The nanobody studied here covers a mostly helical surface of an HPt domain-containing protein from Alphaproteobacteria. On that surface, acidic side chains lie among nonpolar ones, with a tyrosine and an arginine nearby. All structures and binding outcomes below come from computation, and none has been measured.

Target sequence: MPHRLHKETPQLVAAFEKRLGNDKIELLSTADCLYASGSKVDFEVVRYIAHRIVGSARLFGCEDLTKPALDVQRLVENGADTDVVIQAVKKLADLIDRKLVEGIPGPDLSGLKLH

Starting nanobody: QVQLVESGGGLVQAGGSLRLSCAASGRIYSNMIFGWFRQAPGKEREIVGAINGEDGSTYYADSVRGRVTISRDYAQNTVYLQMNSLKPEDTAVYYCAAYYNFGGGISTDPSKYDYWGQGTQVTVSS

Residues are numbered sequentially along each chain, without an antibody numbering scheme. The nanobody binds through its three loops: R27, Y29, S30 and N31 in CDR1, E54 in CDR2, and Y100 and F102 in CDR3. Every mutation is in the nanobody. Each mutant is made from and compared with the reference, the best design so far, which at first is the starting sequence.

## Mutant 1: positions 27 and 103

What happens with R to P at position 27 and G to D at position 103? The mutant is a poorer predicted binder. In the reference, R27 lies against target C33 and D42, forming a salt bridge with D42 and a hydrogen bond with target S37, while G103 only grazes target Y48. Proline cannot supply those polar bonds, but the mutant cannot be placed reliably and either mutation could be responsible.

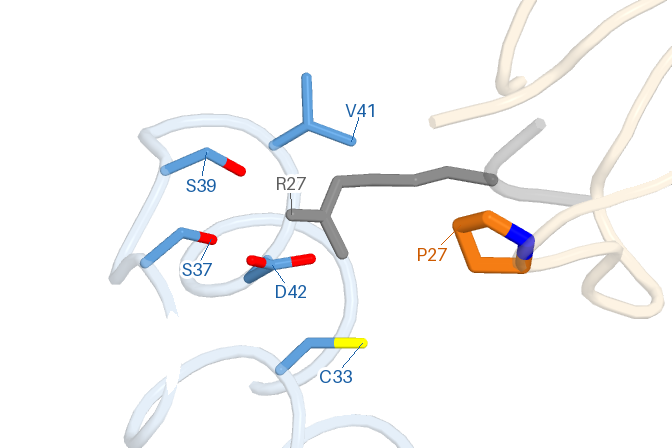
R to P at position 27 near target C33, S37 and D42, with the old side chain gray, the new one orange and target residues blue. In every panel, a dashed line is a polar contact in that particular model; the discussion ignores those that don't recur across predictions.

## Mutant 2: positions 30 and 101

How do S to N at position 30 and N to W at position 101 fare? Predicted affinity decreases sharply. S30 hydrogen-bonds to target E26 through both side chain and backbone, whereas N101 just brushes target Y48. Larger residues may crowd these sites, though no dependable model of the complex emerges to show it.

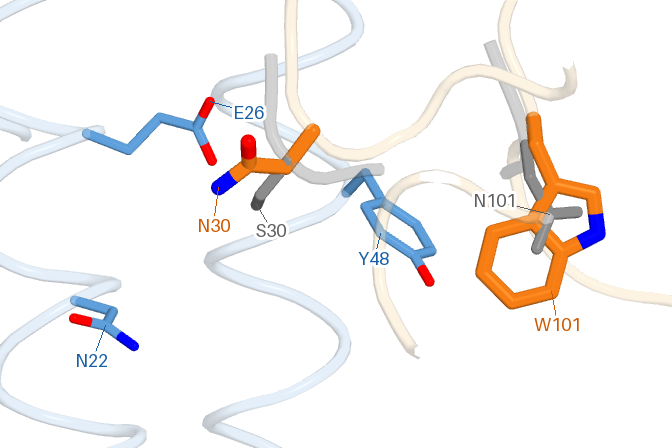
S to N at position 30 and N to W at position 101, with target N22, E26 and Y48.

## Mutant 3: positions 27 and 30

What about R to K at position 27 with S to R at position 30? This is a predicted loss, and the binding geometry is uncertain. Both new residues are positive and face acidic partners, target D42 and E26. Complementary charge seems insufficient to replace the particular bonds that R27 and S30 make.

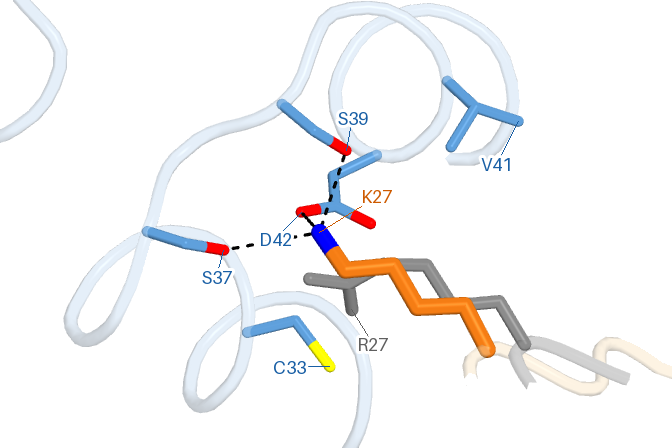
R to K at position 27, with target C33, S37 and D42.

## Mutant 4: positions 29 and 30

What follows from Y to W at position 29 and S to D at position 30? Predicted affinity is much lower, with no trustworthy placement. Y29 rests against target E26 and V45 and hydrogen-bonds to target D42. Tryptophan lacks its hydroxyl, and D30 would put a negative charge beside target E26, so both are plausible causes.

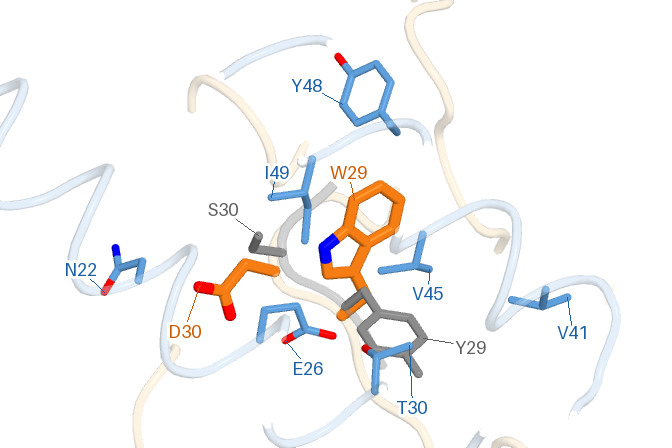
Y to W at position 29 and S to D at position 30, with target E26, T30 and V45.

## Mutant 5: positions 54 and 102

How does the nanobody respond to E to I at position 54 and F to Y at position 102? It becomes a poorer predicted binder. E54 forms a hydrogen bond with target Y48 and a salt bridge with target R52, neither of which an isoleucine side chain can make. F102 sits against target E44, V45 and Y48, where an added hydroxyl may fit badly. The new contacts cannot be modelled with confidence.

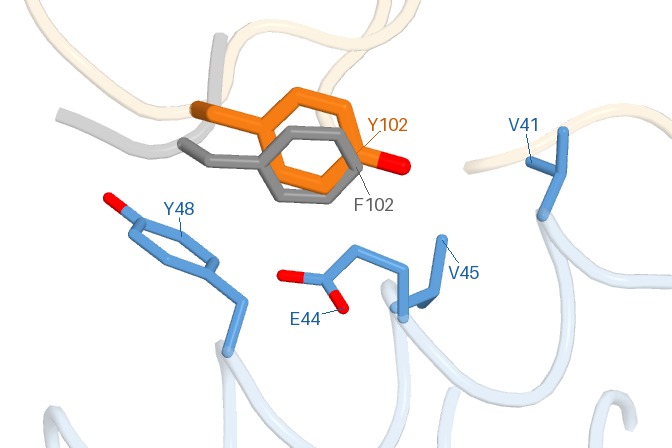
F to Y at position 102, with target E44, V45 and Y48.

## Mutant 6: positions 29 and 102

What comes of Y to M at position 29 and F to P at position 102? The predicted loss is large, and the complex is poorly defined. Both original rings touch target V45, so removing them together probably strips away much of its nonpolar cover. Proline may also distort CDR3.

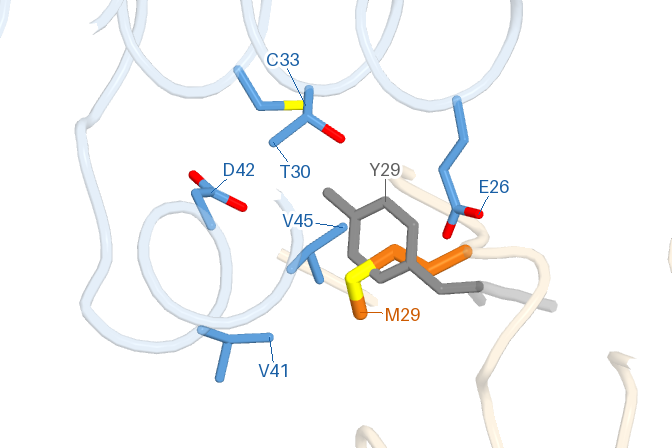
Y to M at position 29, with target E26, D42 and V45.

## Mutant 7: positions 31 and 33

What do N to F at position 31 and I to L at position 33 do? Predicted affinity increases. N31 meets only target Y48, but F31 reaches target V45, Y48 and I49, a nonpolar patch well suited to a phenyl ring. Position 33 has no lasting target contact with either residue. Added burial is a likely explanation, although the mutations are not tested separately.

Nearby, binder Y29 switches its hydrogen bond from target D42 to T30, binder R27 loses its bond to target S37, and binder E54 settles against target R52. Both mutations enter the reference.

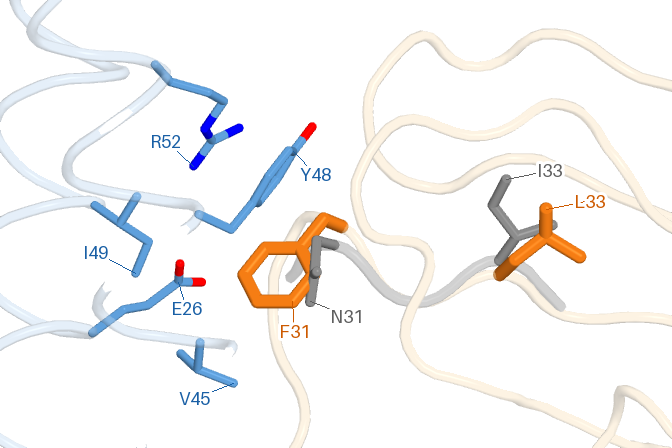
N to F at position 31 and I to L at position 33, with target V45, Y48 and I49.

## Mutant 8: positions 54 and 102

What is the effect of E to Q at position 54 and F to E at position 102? This mutant is a far poorer predicted binder. Glutamine lacks the charge that pairs with target R52, and E102 would replace a ring with an acid next to target E44 and V45. Either could be costly, but the modelled arrangement is too uncertain to confirm it.

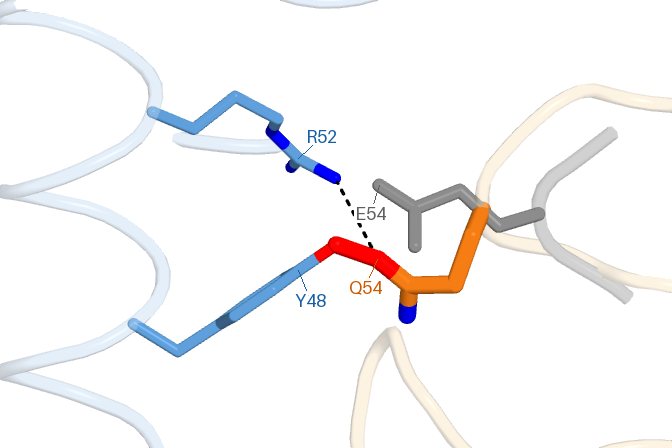
E to Q at position 54, with target Y48 and R52.

## Mutant 9: position 100

What does Y to F at position 100 change? Predicted affinity is lower. Both rings lie against target V41, while a hydrogen bond that the reference makes between binder S30 and target N22 disappears. The local contacts do not explain why the tyrosine hydroxyl helps.

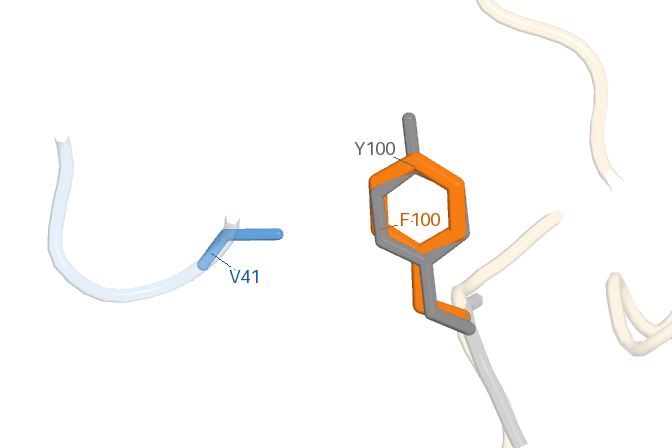
Y to F at position 100, with target V41.

## Mutant 10: position 29

How does Y to W at position 29 fare alone? It brings a predicted loss. W29 still touches target E26 and V45 but makes no hydrogen bond to target T30, and binder E54 loses its close packing with target R52. The site appears to favor a ring that carries a hydroxyl.

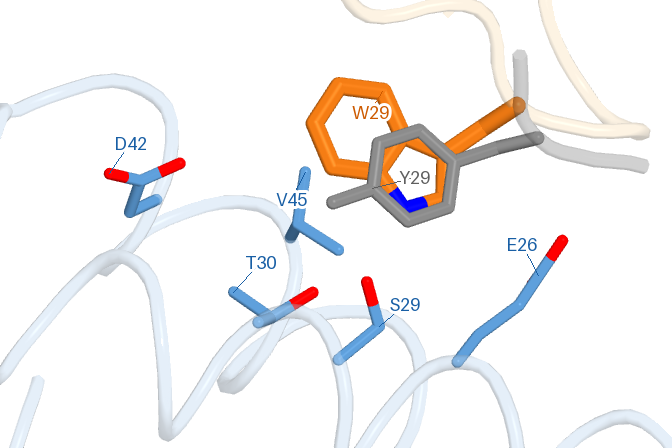
Y to W at position 29, with target E26, T30 and V45.

## Mutant 11: positions 27 and 101

What results from R to K at position 27 and N to M at position 101? Predicted affinity decreases. K27 keeps the contact with target C33 and the salt bridge to target D42, while M101 gives up a faint contact with target Y48. Binder S30 also loses its bond to target N22, and binder E54 its packing with target R52. Keeping the charge at position 27 does not rescue this pair.

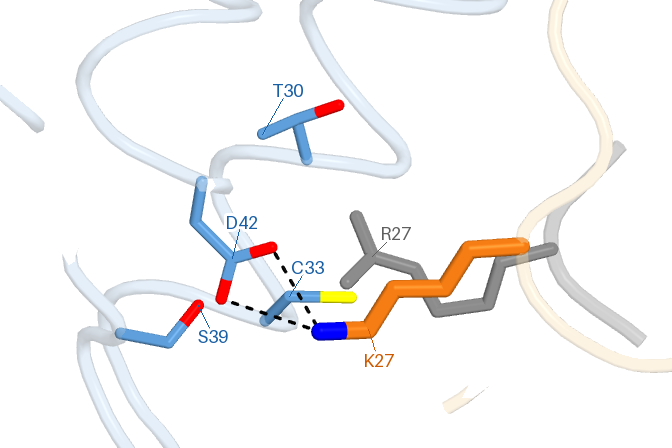
R to K at position 27, with target C33 and D42.

## Mutant 12: positions 31 and 99

What happens with F to R at position 31 and Y to L at position 99? Predicted affinity is far lower, and no reliable complex is found. Y99 has no persistent target contact, whereas F31 covers target V45, Y48 and I49. A charge on that nonpolar patch, close to target R52, is the likelier cause, though L99 may contribute.

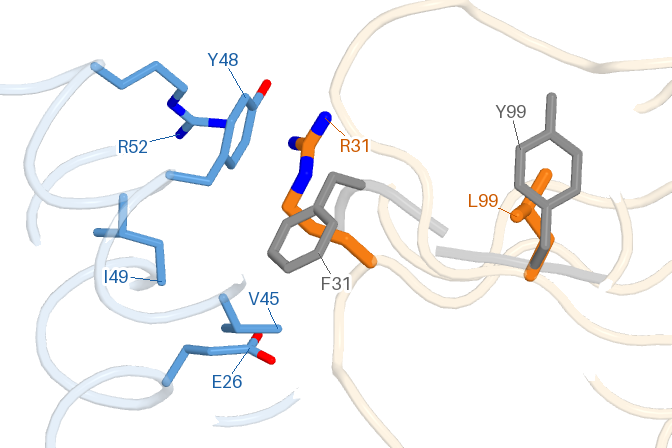
F to R at position 31 and Y to L at position 99, with target V45, Y48, I49 and R52.

## Mutant 13: positions 29 and 101

How about Y to N at position 29 with N to Y at position 101? The result is a poorer predicted binder. The short N29 only skims target E26, V41 and V45 and has no bond to target T30, while Y101 finds no stable partner. Binder S30 loses its bond to target N22 and its backbone bond to target E26, and binder E54 its bond to target Y48. The ring at position 29 may help seat its neighbors.

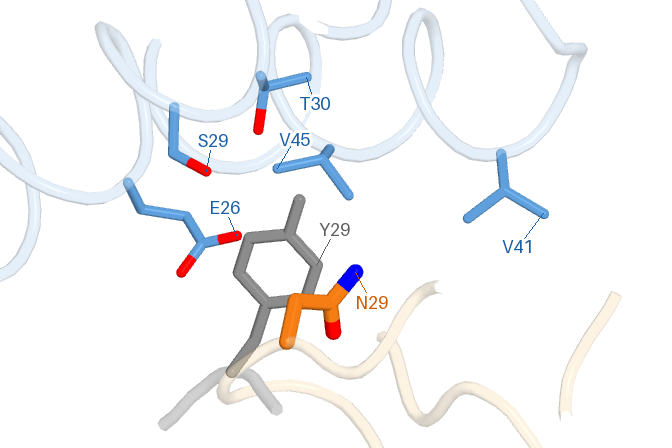
Y to N at position 29, with target E26, T30, V41 and V45.

## Mutant 14: position 54

What does E to D at position 54 do? It gives a predicted gain and joins the reference. D54 keeps the hydrogen bond and packing with target Y48 and the salt bridge with target R52, though it no longer lies along R52. No contact is added, so the reason is unclear. Perhaps the shorter acid makes the same bonds while giving up less flexibility.

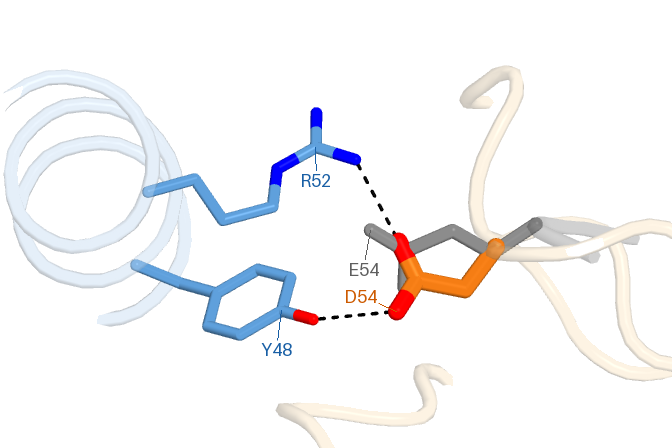
E to D at position 54, with target Y48 and R52.

## Mutant 15: positions 54 and 101

What follows from D to E at position 54 and N to D at position 101? Predicted affinity decreases. E54 retains its polar bonds but leans on target R52 instead of Y48, and D101 brushes target Y48 just as N101 does. The result fits the preference for aspartate at position 54, leaving the effect of D101 unresolved.

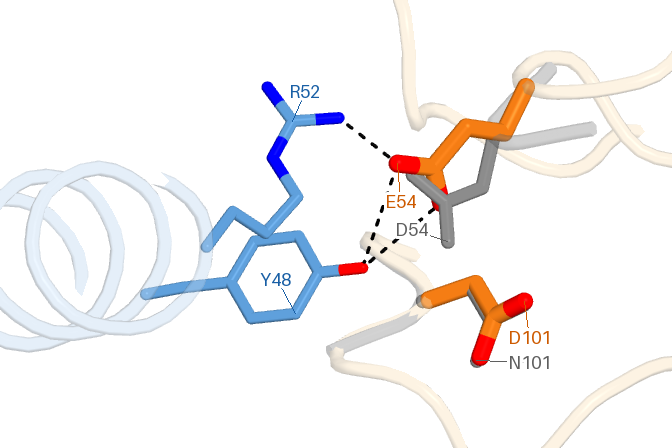
D to E at position 54 and N to D at position 101, with target Y48 and R52.

## Mutant 16: positions 27 and 54

How do R to L at position 27 and D to E at position 54 fare together? There is a large predicted loss, with no convincing placement on the target. Leucine cannot form the salt bridge to target D42, which probably adds to the cost of restoring the longer acid opposite target R52.

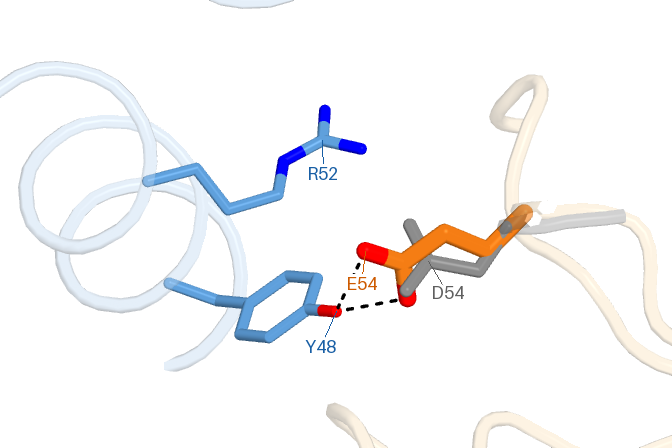
D to E at position 54, with target Y48 and R52.

## Mutant 17: positions 99 and 114

What comes of Y to I at position 99 and D to Q at position 114? The mutant is a better predicted binder, and both mutations are kept. Neither CDR3 position contacts the target consistently before or after, so direct contacts do not explain the gain. An effect on loop shape or overall charge is possible.

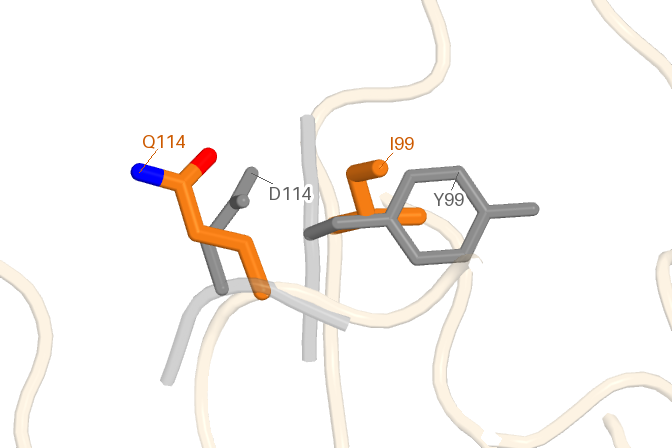
Y to I at position 99 and D to Q at position 114, with no target residue close enough to be drawn.

## What this target favors

Mutant 17 is the best design overall. It carries F31, L33, D54, I99 and Q114, its interface is modelled with confidence, and its predicted affinity is much higher than that of the starting nanobody.

Final nanobody: QVQLVESGGGLVQAGGSLRLSCAASGRIYSFMLFGWFRQAPGKEREIVGAINGDDGSTYYADSVRGRVTISRDYAQNTVYLQMNSLKPEDTAVYYCAAIYNFGGGISTDPSKYQYWGQGTQVTVSS

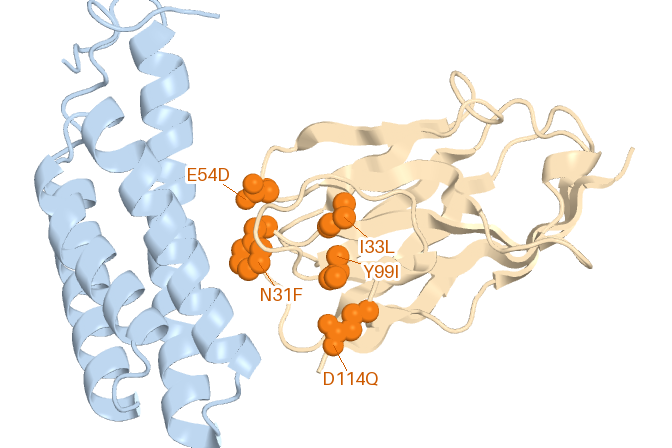
The whole final complex, with the target pale blue, the nanobody pale orange and side chains that differ from the start as orange spheres.

The predictions favor aromatic rings over the target's nonpolar center. Binder F31 covers target V45, Y48 and I49, binder F102 meets target E44, V45 and Y48, and binder Y100 rests on target V41. Binder Y29 combines contact with target E26 and V45 with a hydrogen bond to target T30.

Around those rings, they favor closely matched polar partners: arginine at position 27 for target D42, a small serine at position 30 for target N22 and E26, and aspartate at position 54 for target Y48 and R52. The backbone of binder G103 also hydrogen-bonds to target Y48.

They disfavor replacing tyrosine at position 29 or 100, even with another ring, and lengthening the acid at position 54. On the weaker evidence of paired mutations, they also argue against charges at positions 31 and 102, larger residues at position 30, substitutions at position 101, and removing the charge at position 27 or 54.